# Exploring an antibody interface with TusB

The target is the bacterial sulfurtransferase complex subunit TusB: MLVLIKSSPDTDEGRRGLKMARDLSADIVFLQDGVYFALSEMIDGFCGTAYATEEDLALRGLRDRVNGVKVVGWEELVDMMADEEKVIGAI

The starting antibody Fv has heavy (HC) and light (LC) chains, each numbered sequentially: VH: QVQLQESGPGLVKPSETLSLTCTVSGGFTEGQLQTWIRQPPGKGLEWIGYIANSSRKYYNPSLKSRVTISVDTSKSQFSLKLSSVTAADTAVYYCATGLQGQRISDDPFRVWGHGTTVTVSS VL: DIQMTQSPSSVSASVGDRVTITCRASQGITSSLAWYQQKPGKAPKLLIYAIDNLESGVPSRFSGSGSGTDFTLTISSLQPEDFATYYCQQGYGVTITFGQGTKVEIK

The two are predicted to dock like this:
């Protein structure tokens, strides 16, 4: 199961999306402003695999500041979504 | 303590499929990468691919069109298939895993099998 | 795709010498950098993970340093058992890349 988060950690939507991924034991992909979660301690202790898109990180100047996430490109993200039975989001 | 053992044919004919199995004593654990790495004679290490959390598969782009990695959780085994082999695929093949409980992006390969030599020859 | 360029390709040194091996990533990889030792006929052995954390059972003469794109493995006083090939490895993205290796020979 894959949960896509586009909302930042400063929003109710973003925080709710992270909680949903935890409750579902899902993997999570951070998109757009959601990539700011990769700078946050909020993903500490997350049991699934966390991903952030290369493109969104680069646009925000965050490439060298992320920790604890796997960085994926658009082609890899499309393949991940195609291989998933359930994709939720983007939230 | 987790131990890994590669098994499979040591000789494969050109154009055929190389098939290897890694048996994981102690079973699979959360956050583990089930990984294949090879080393051609006299050359460096080349990552082939891994399965993350026994589900997501990632492959070396140079091999992706010919590689399949799969897992059998009930047997605590994972496998490698490499199709359309040539002499360039002659190598020592290792299976390896990362440490339990670390994030996948921070997991180095702490546990390795002993390696098995596969020769591609007519 | 992240390339890992390792240098030198080989080094010949005496017992007791300080040996430095460098690894350069084609882009920043944060702390996702490990070092391995491989002796002939054996599987690689993890030495250092997350740039500078010494793996359990590894002698304290081994150390790692670096940040961003430039990383270093140092052997402070080379011992005869340190004759081996050394590899760096990155795991920042979903793919894994090893350096080409550095062979350390004892004079």
């Amino acid at each position: 199961m894959l949960v896509l988060i586009k909302s930042s950690p400063d929003t109710d939507e973003g925080r709710r999306g992270l909680k949903m991924a935890r409750d579902l034991s899902a993997d999570i992909v951070f998109l757009q402003d959601g990539v700011y979660f990769a700078l946050s301690e909020m993903i500490d202790g997350f049991c699934g695999t966390a991903y952030a898109t290369e493109e969104d990180l680069a646009l925000r100047g965050l490439r060298d500041r992320v920790n604890g996430v796997k960085v994926v490109g658009w082609e890899e993200l499309v393949d991940m979504m195609a291989d998933e039975e359930k994709v939720i989001g983007a939230i | 303590q987790v131990q890994l053992q590669e098994s499979g044919p040591g000789l494969v004919k050109p154009s055929e499929t190389l098939s290897l199995t890694c048996t994981v004593s102690g079973g699979f654990t959360e956050g583990q990468l089930q990984t294949w790495i090879r080393q051609p004679p006299g050359k460096g290490l080349e990552w082939i691919g891994y399965i993350a959390n026994s589900s997501r598969k990632y492959y070396n782009p140079s091999l992706k069109s010919r590689v399949t990695i799969s897992v059998d959780t009930s047997k605590s085994q994972f496998s490698l298939k490499l199709s359309s082999v040539t002499a360039a695929d002659t190598a020592v093949y290792y299976c390896a895993t990362g440490l339990q409980g670390q994030r996948i992006s921070d997991d180095p390969f702490r546990v390795w099998g002993h390696g098995t030599t596969v020769t591609v020859s007519s | 795709d992240i390339q890992m360029t390792q240098s030198p390709s080989s080094v010949s040194a005496s017992v007791g010498d300080r040996v430095t091996i460098t690894c350069r990533a084609s882009q920043g990889i944060t702390s996702s950098l490990a070092w391995y030792q491989q002796k002939p006929g054996k599987a690689p052995k993890l030495l250092i993970y997350a740039i500078d954390n010494l793996e359990s059972g590894v002698p304290s003469r081994f150390s790692g340093s670096g940040s961003g794109t430039d990383f270093t493995l140092t052997i402070s006083s080379l011992q005869p058992e340190d004759f081996a090939t050394y590899y760096c490895q990155q795991g920042y993205g979903v793919t894994i890349t090893f350096g080409q290796g550095t062979k350390v020979e004892i004079k």

All structures, and all verdicts on whether a mutation helps binding, harms it or leaves it alone, are computed rather than measured.

## 1. HC Y50D

What happens when HC Y50D replaces an aromatic ring in CDR-H2 with an acid?

Result: Predicted binding is unchanged, so the starting design remains the incumbent, the best so far. HC Tyr50 only grazes target Lys70, and aspartate finds no lasting partner. A hydrogen bond from HC Asn53 to target Thr49 disappears without evident cost.

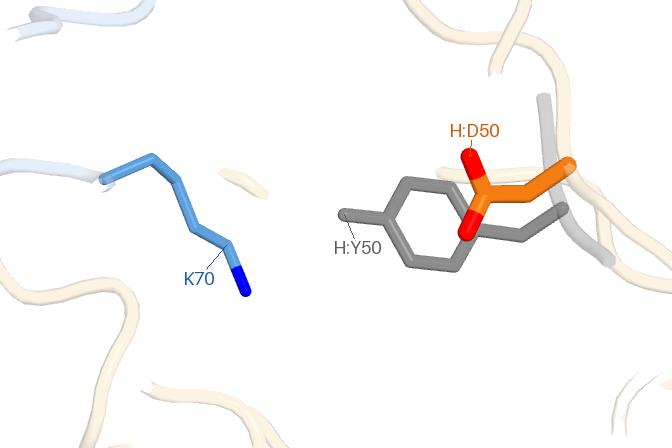
HC Y50D near target Lys70, with the old side chain gray, the new one orange and target residues blue. The close-ups each come from a single predicted structure, whose polar contacts are dashed; the text goes by what most predictions agree on, which may be fewer bonds.

## 2. HC Y58G

What if HC Y58G removes another CDR-H2 ring?

Result: The mutant is less likely to bind, by the model, and is dropped. HC Tyr58 rests against target Tyr51 and hydrogen-bonds to it. Glycine offers no side chain for either role, a plausible cause, though the mutant has no reliable modelled pose.

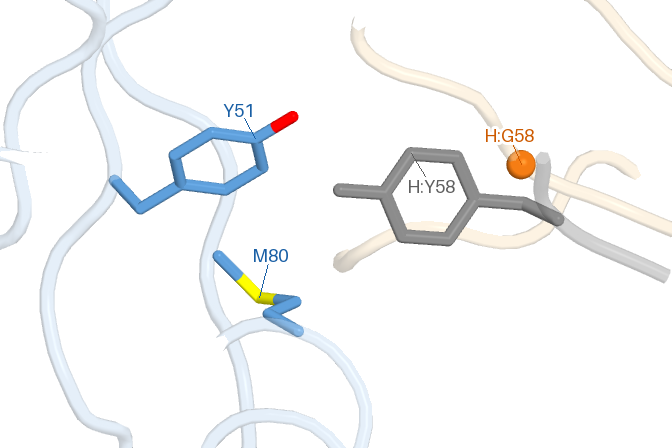
HC Y58G beside target Tyr51 and Met80.

## 3. HC R103N and LC Y92F

How do HC R103N in CDR-H3 and LC Y92F in CDR-L3 fare together?

Result: The pair is predicted to stabilize the complex and becomes the incumbent. HC Arg103 lies against target Ile43, whereas asparagine brushes Asn67 and Gly68. Without the hydroxyl, LC Phe92 gives up hydrogen bonding to target Arg63 and leans on it instead, still touching Val71. HC Ile104 also gains target Val69. Neither mutation can be credited alone.

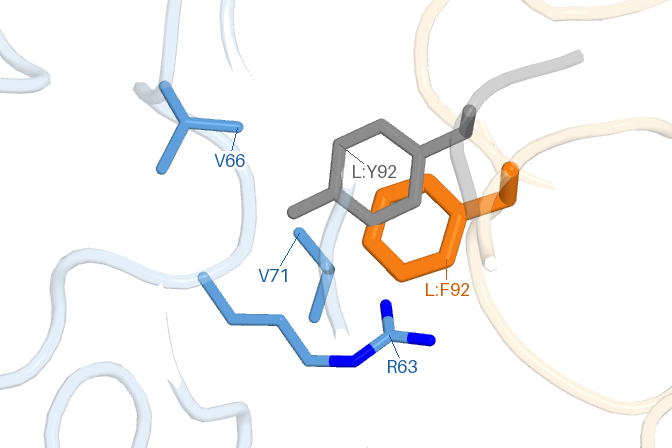
LC Y92F with target Arg63, Val66 and Val71.

## 4. HC Y58F

What does removing only a hydroxyl, through HC Y58F, do?

Result: By the model, this mutant is far more likely to bind, and it takes over as incumbent. The hydrogen bond to target Tyr51 goes, but the ring now nestles among Tyr51, Glu76 and Met80, suggesting that this patch prefers a nonpolar ring. HC Arg56 also reaches target Met80 and HC Lys64 pairs with Glu75, while HC Ile104 loses Val69 and Lys70.

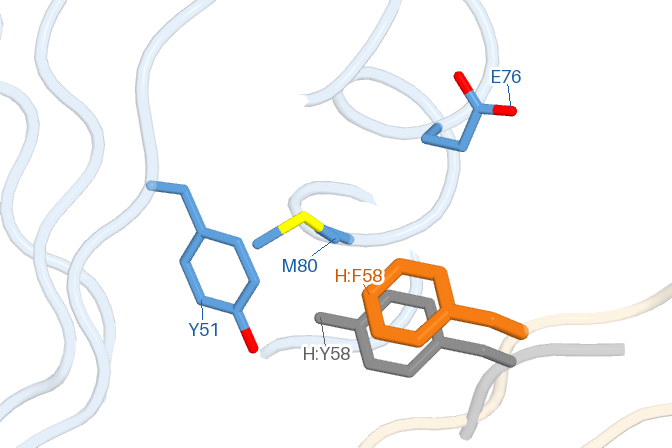
HC Y58F among target Tyr51, Glu76 and Met80.

## 5. HC S55R

Does adding positive charge to CDR-H2 with HC S55R matter?

Result: Predicted stability holds level, and the incumbent stays. Neither side chain engages the target steadily here, and HC Arg56 slips off target Tyr51.

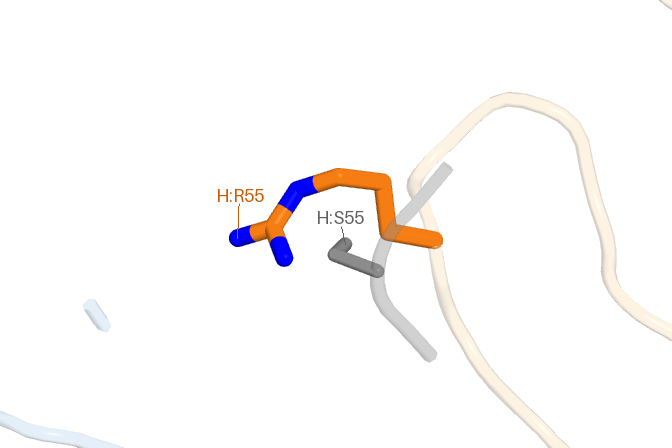
HC S55R, with no target residue close enough to draw.

## 6. HC F58P

What follows when HC F58P swaps the aromatic ring for proline?

Result: It is predicted to destabilize the complex greatly and is rejected. Contacts with target Tyr51, Glu76 and Met80 vanish at this position, and the antibody shifts. LC Val94 loses its backbone hydrogen bond to target Val71, and HC Lys64 its salt bridge to Glu75. New hydrogen bonds to target Ser25 and Thr49 apparently cannot compensate.

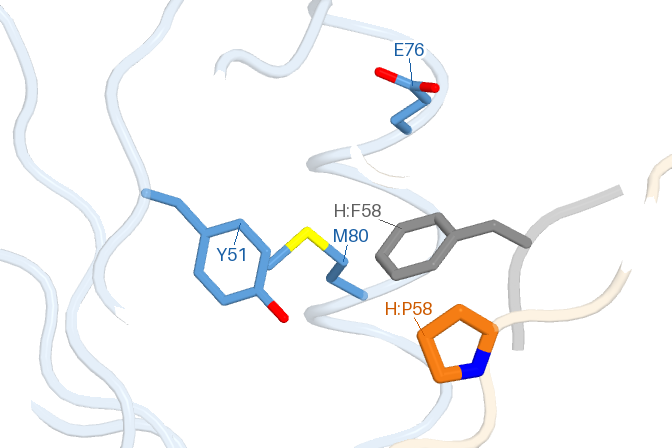
HC F58P with target Tyr51, Glu76 and Met80.

## 7. LC T95R

What comes of LC T95R, which puts arginine in CDR-L3 near target acids?

Result: The mutant is about as likely to bind, by the model, and is not kept. Threonine skims target Glu76, while arginine forms salt bridges with Glu75 and Glu76. The cost of taking these charges out of water may cancel their attraction.

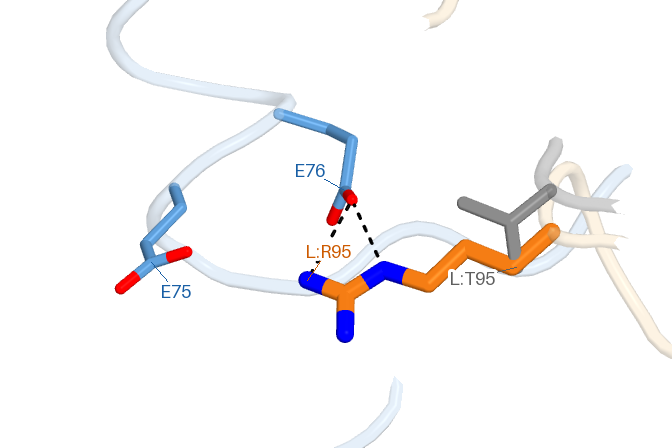
LC T95R beside target Glu75 and Glu76.

## 8. HC A52R and LC G93T

What if HC A52R and LC G93T enlarge small residues in CDR-H2 and CDR-L3?

Result: Together they are predicted to stabilize the complex, giving a new incumbent. HC Ala52 has no steady partner, but arginine reaches target Thr49, despite the like charge of nearby Lys70. LC Thr93 settles against target Val71, which glycine hardly meets. HC Ile104 adds contacts with target Thr49 and Gly68, and LC Gln27 with Arg63. A closer fit may explain the gain, though each mutation's share is unknown.

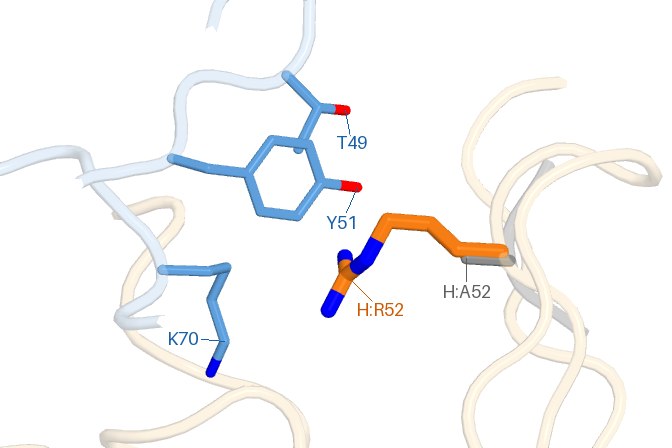
HC A52R with target Thr49, Tyr51 and Lys70.

## 9. LC T30I

How does a more hydrophobic CDR-L1, from LC T30I, perform?

Result: Computed binding stays about the same, so the incumbent stands. Isoleucine keeps threonine's contact with target Asp64 and adds Arg65, but these charged neighbours probably offer a nonpolar group little reward.

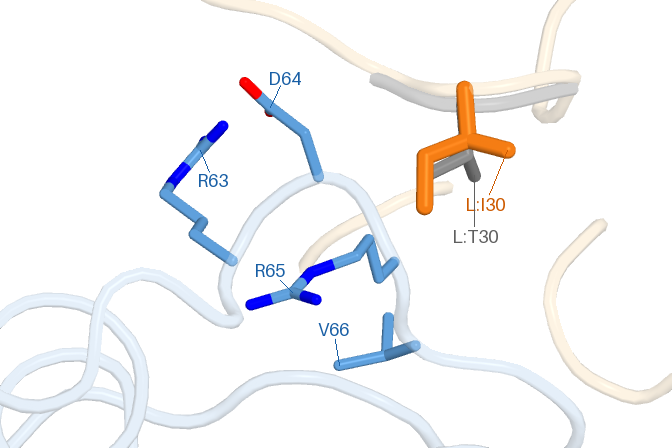
LC T30I along target Arg63 to Val66.

## 10. HC Q100E and LC T30I

What if LC T30I is paired with HC Q100E in CDR-H3?

Result: The prediction is neutral, and neither is retained. HC Gln100 only grazes target Thr49, glutamate holds nothing, and LC Ile30 stays on target Asp64. Elsewhere, LC Thr95 gains target Glu76, while HC Arg52 leaves Thr49 and LC Phe92 loses its backbone bond to Val71.

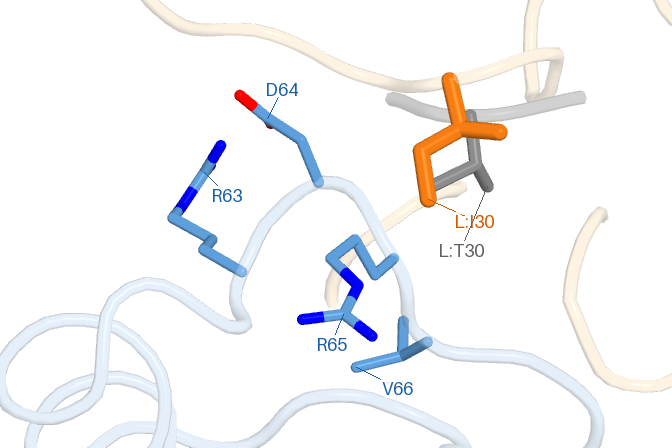
LC T30I near target Asp64 and its neighbours.

## 11. HC S55R and HC I104P

How does HC S55R fare alongside HC I104P in CDR-H3?

Result: Modelled stability is essentially unchanged, leaving the incumbent in place. HC Arg55 now forms a salt bridge with target Asp27. Proline keeps isoleucine's contacts with target Gly68, Val69 and Lys70 but misses Thr49. The effects may offset, or both may be small.

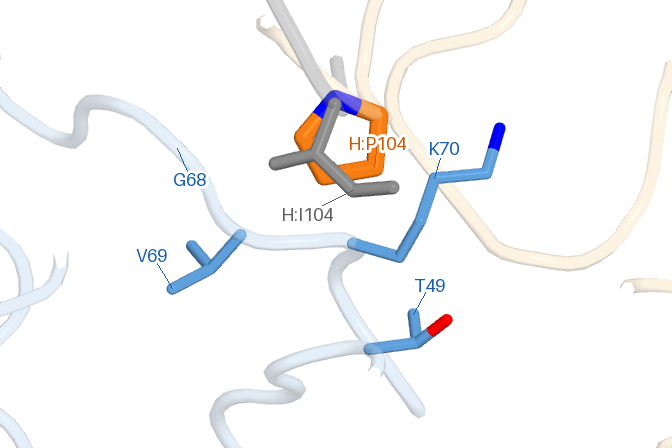
HC I104P with target Thr49, Gly68, Val69 and Lys70.

## 12. HC I104P and LC T30V

And if HC I104P comes with LC T30V instead?

Result: The model finds binding about equally likely, and the incumbent remains. Proline retains only target Gly68, valine touches Asp64 as threonine does, and HC Asn53 loses its bond to Thr49. The wider reach of HC Ile104 seems dispensable.

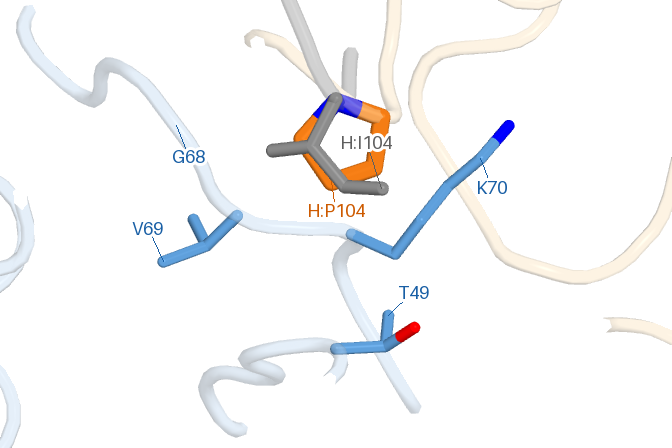
HC I104P near target Thr49 and Gly68 to Lys70.

## 13. LC G28Y

What does LC G28Y achieve by placing a large ring in CDR-L1?

Result: It is predicted to destabilize the complex and is discarded. The backbone hydrogen bond to target Arg63 survives and tyrosine adds contact with Asp64, so the contacts do not explain the decline. Perhaps the loop accommodates bulk poorly.

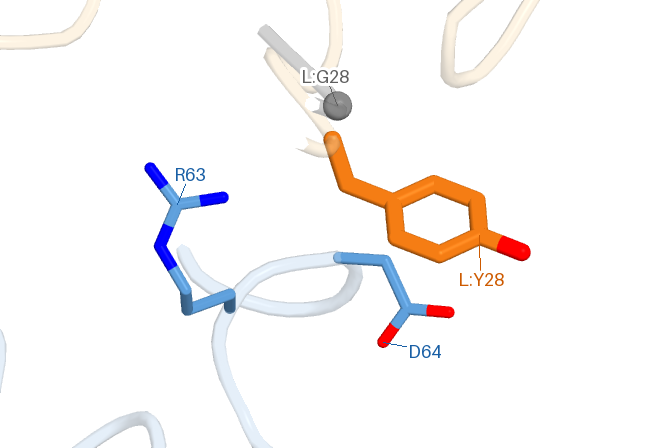
LC G28Y beside target Arg63 and Asp64.

## 14. LC G28A and LC F92L

What about the smaller LC G28A, combined with LC F92L?

Result: Predicted binding is preserved, and the incumbent stays. Alanine keeps the backbone bond to target Arg63 and touches Asp64. Leucine loses the ring's contact with target Arg63 but retains Val66 and Val71, including the backbone bond to Val71. LC Thr30 gains target Arg65 and Val66, while HC Asn53 loses its bond to Thr49.

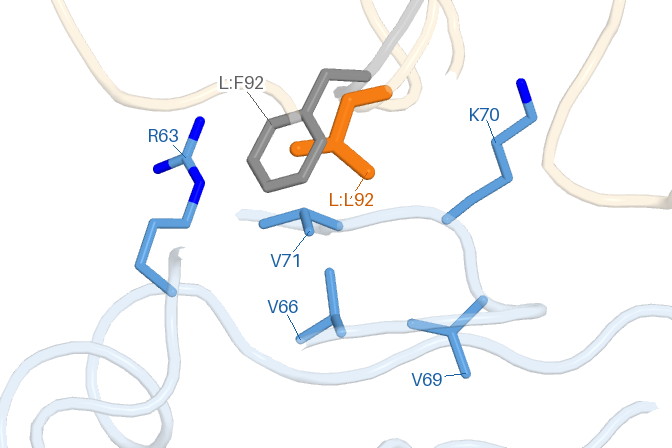
LC F92L with target Arg63, Val66 and Val71.

## 15. HC N103Y and HC I104T

How does CDR-H3 respond to HC N103Y with HC I104T?

Result: The complex is predicted to be about as stable, and neither mutation is adopted. Asparagine's hydrogen bond to target Asn67 gives way to tyrosine's faint touch on Asp44 and Gly45. Threonine loses isoleucine's hold on target Thr49 and Gly68 to Lys70. These contacts may matter little, or a new backbone bond from LC Thr93 to target Lys70 may compensate.

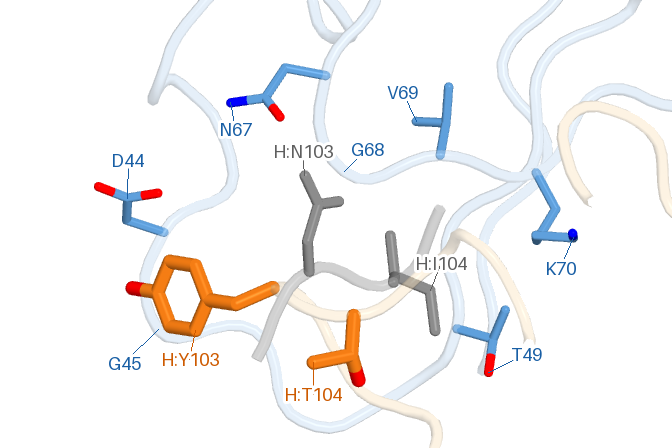
HC N103Y and I104T with target Asp44, Gly45, Thr49 and Asn67 to Lys70.

## 16. HC F58Y and LC G28H

What happens when HC F58Y restores the hydroxyl and LC G28H adds histidine?

Result: The mutant is far less likely to bind, by the model, and is set aside. HC Tyr58 regains its hydrogen bond to target Tyr51 but loses Glu76, and HC Arg56 leaves target Met80. LC His28 keeps the backbone bond to target Arg63 and touches Asp64. Mutants 4 and 13 suggest that both mutations could contribute.

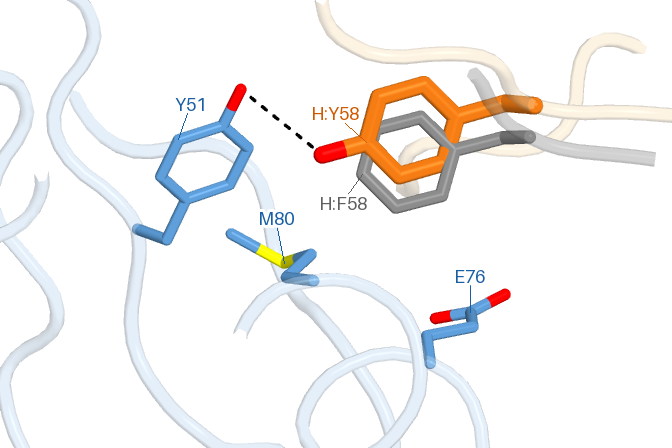
HC F58Y among target Tyr51, Glu76 and Met80.

## The final design

Mutant 8 is the overall best and, by the model, far more likely to bind than the start, with a confidently predicted interface.

It carries HC A52R, Y58F and R103N with LC Y92F and G93T: VH: QVQLQESGPGLVKPSETLSLTCTVSGGFTEGQLQTWIRQPPGKGLEWIGYIRNSSRKFYNPSLKSRVTISVDTSKSQFSLKLSSVTAADTAVYYCATGLQGQNISDDPFRVWGHGTTVTVSS VL: DIQMTQSPSSVSASVGDRVTITCRASQGITSSLAWYQQKPGKAPKLLIYAIDNLESGVPSRFSGSGSGTDFTLTISSLQPEDFATYYCQQGFTVTITFGQGTKVEIK

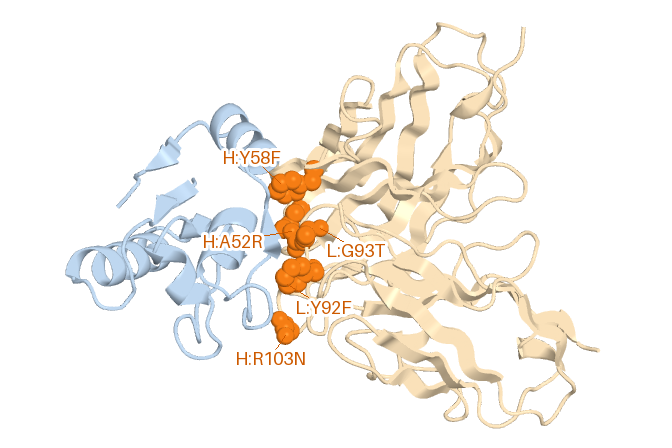
The final complex, with the target pale blue, the binder pale orange and mutated side chains as orange spheres.

## What TusB wants from a binder

The predictions most clearly favor phenylalanine at HC 58, a nonpolar aromatic ring against target Tyr51, Glu76 and Met80. They also favor CDR-L3 lying along target Val71 through backbone hydrogen bonds, with hydrophobic LC Phe92 and Val94 flanking Thr93. Leucine appears tolerable at LC 92. Support for LC Phe92 and Thr93, as for HC Arg52 and Asn103, comes only from paired mutations.

Around this core, the model places complementary charges that no mutant tests: HC Arg56 with target Asp27 and Glu84, HC Lys64 with Asp79, and HC Asp107 with Lys70.

The predictions argue against glycine, proline or tyrosine at HC 58, and against bulk at LC 28. Extra salt bridges from HC 55 or LC 95 and greater hydrophobicity at LC 30 bring no evident predicted gain, so an added contact alone is weak evidence of a better design.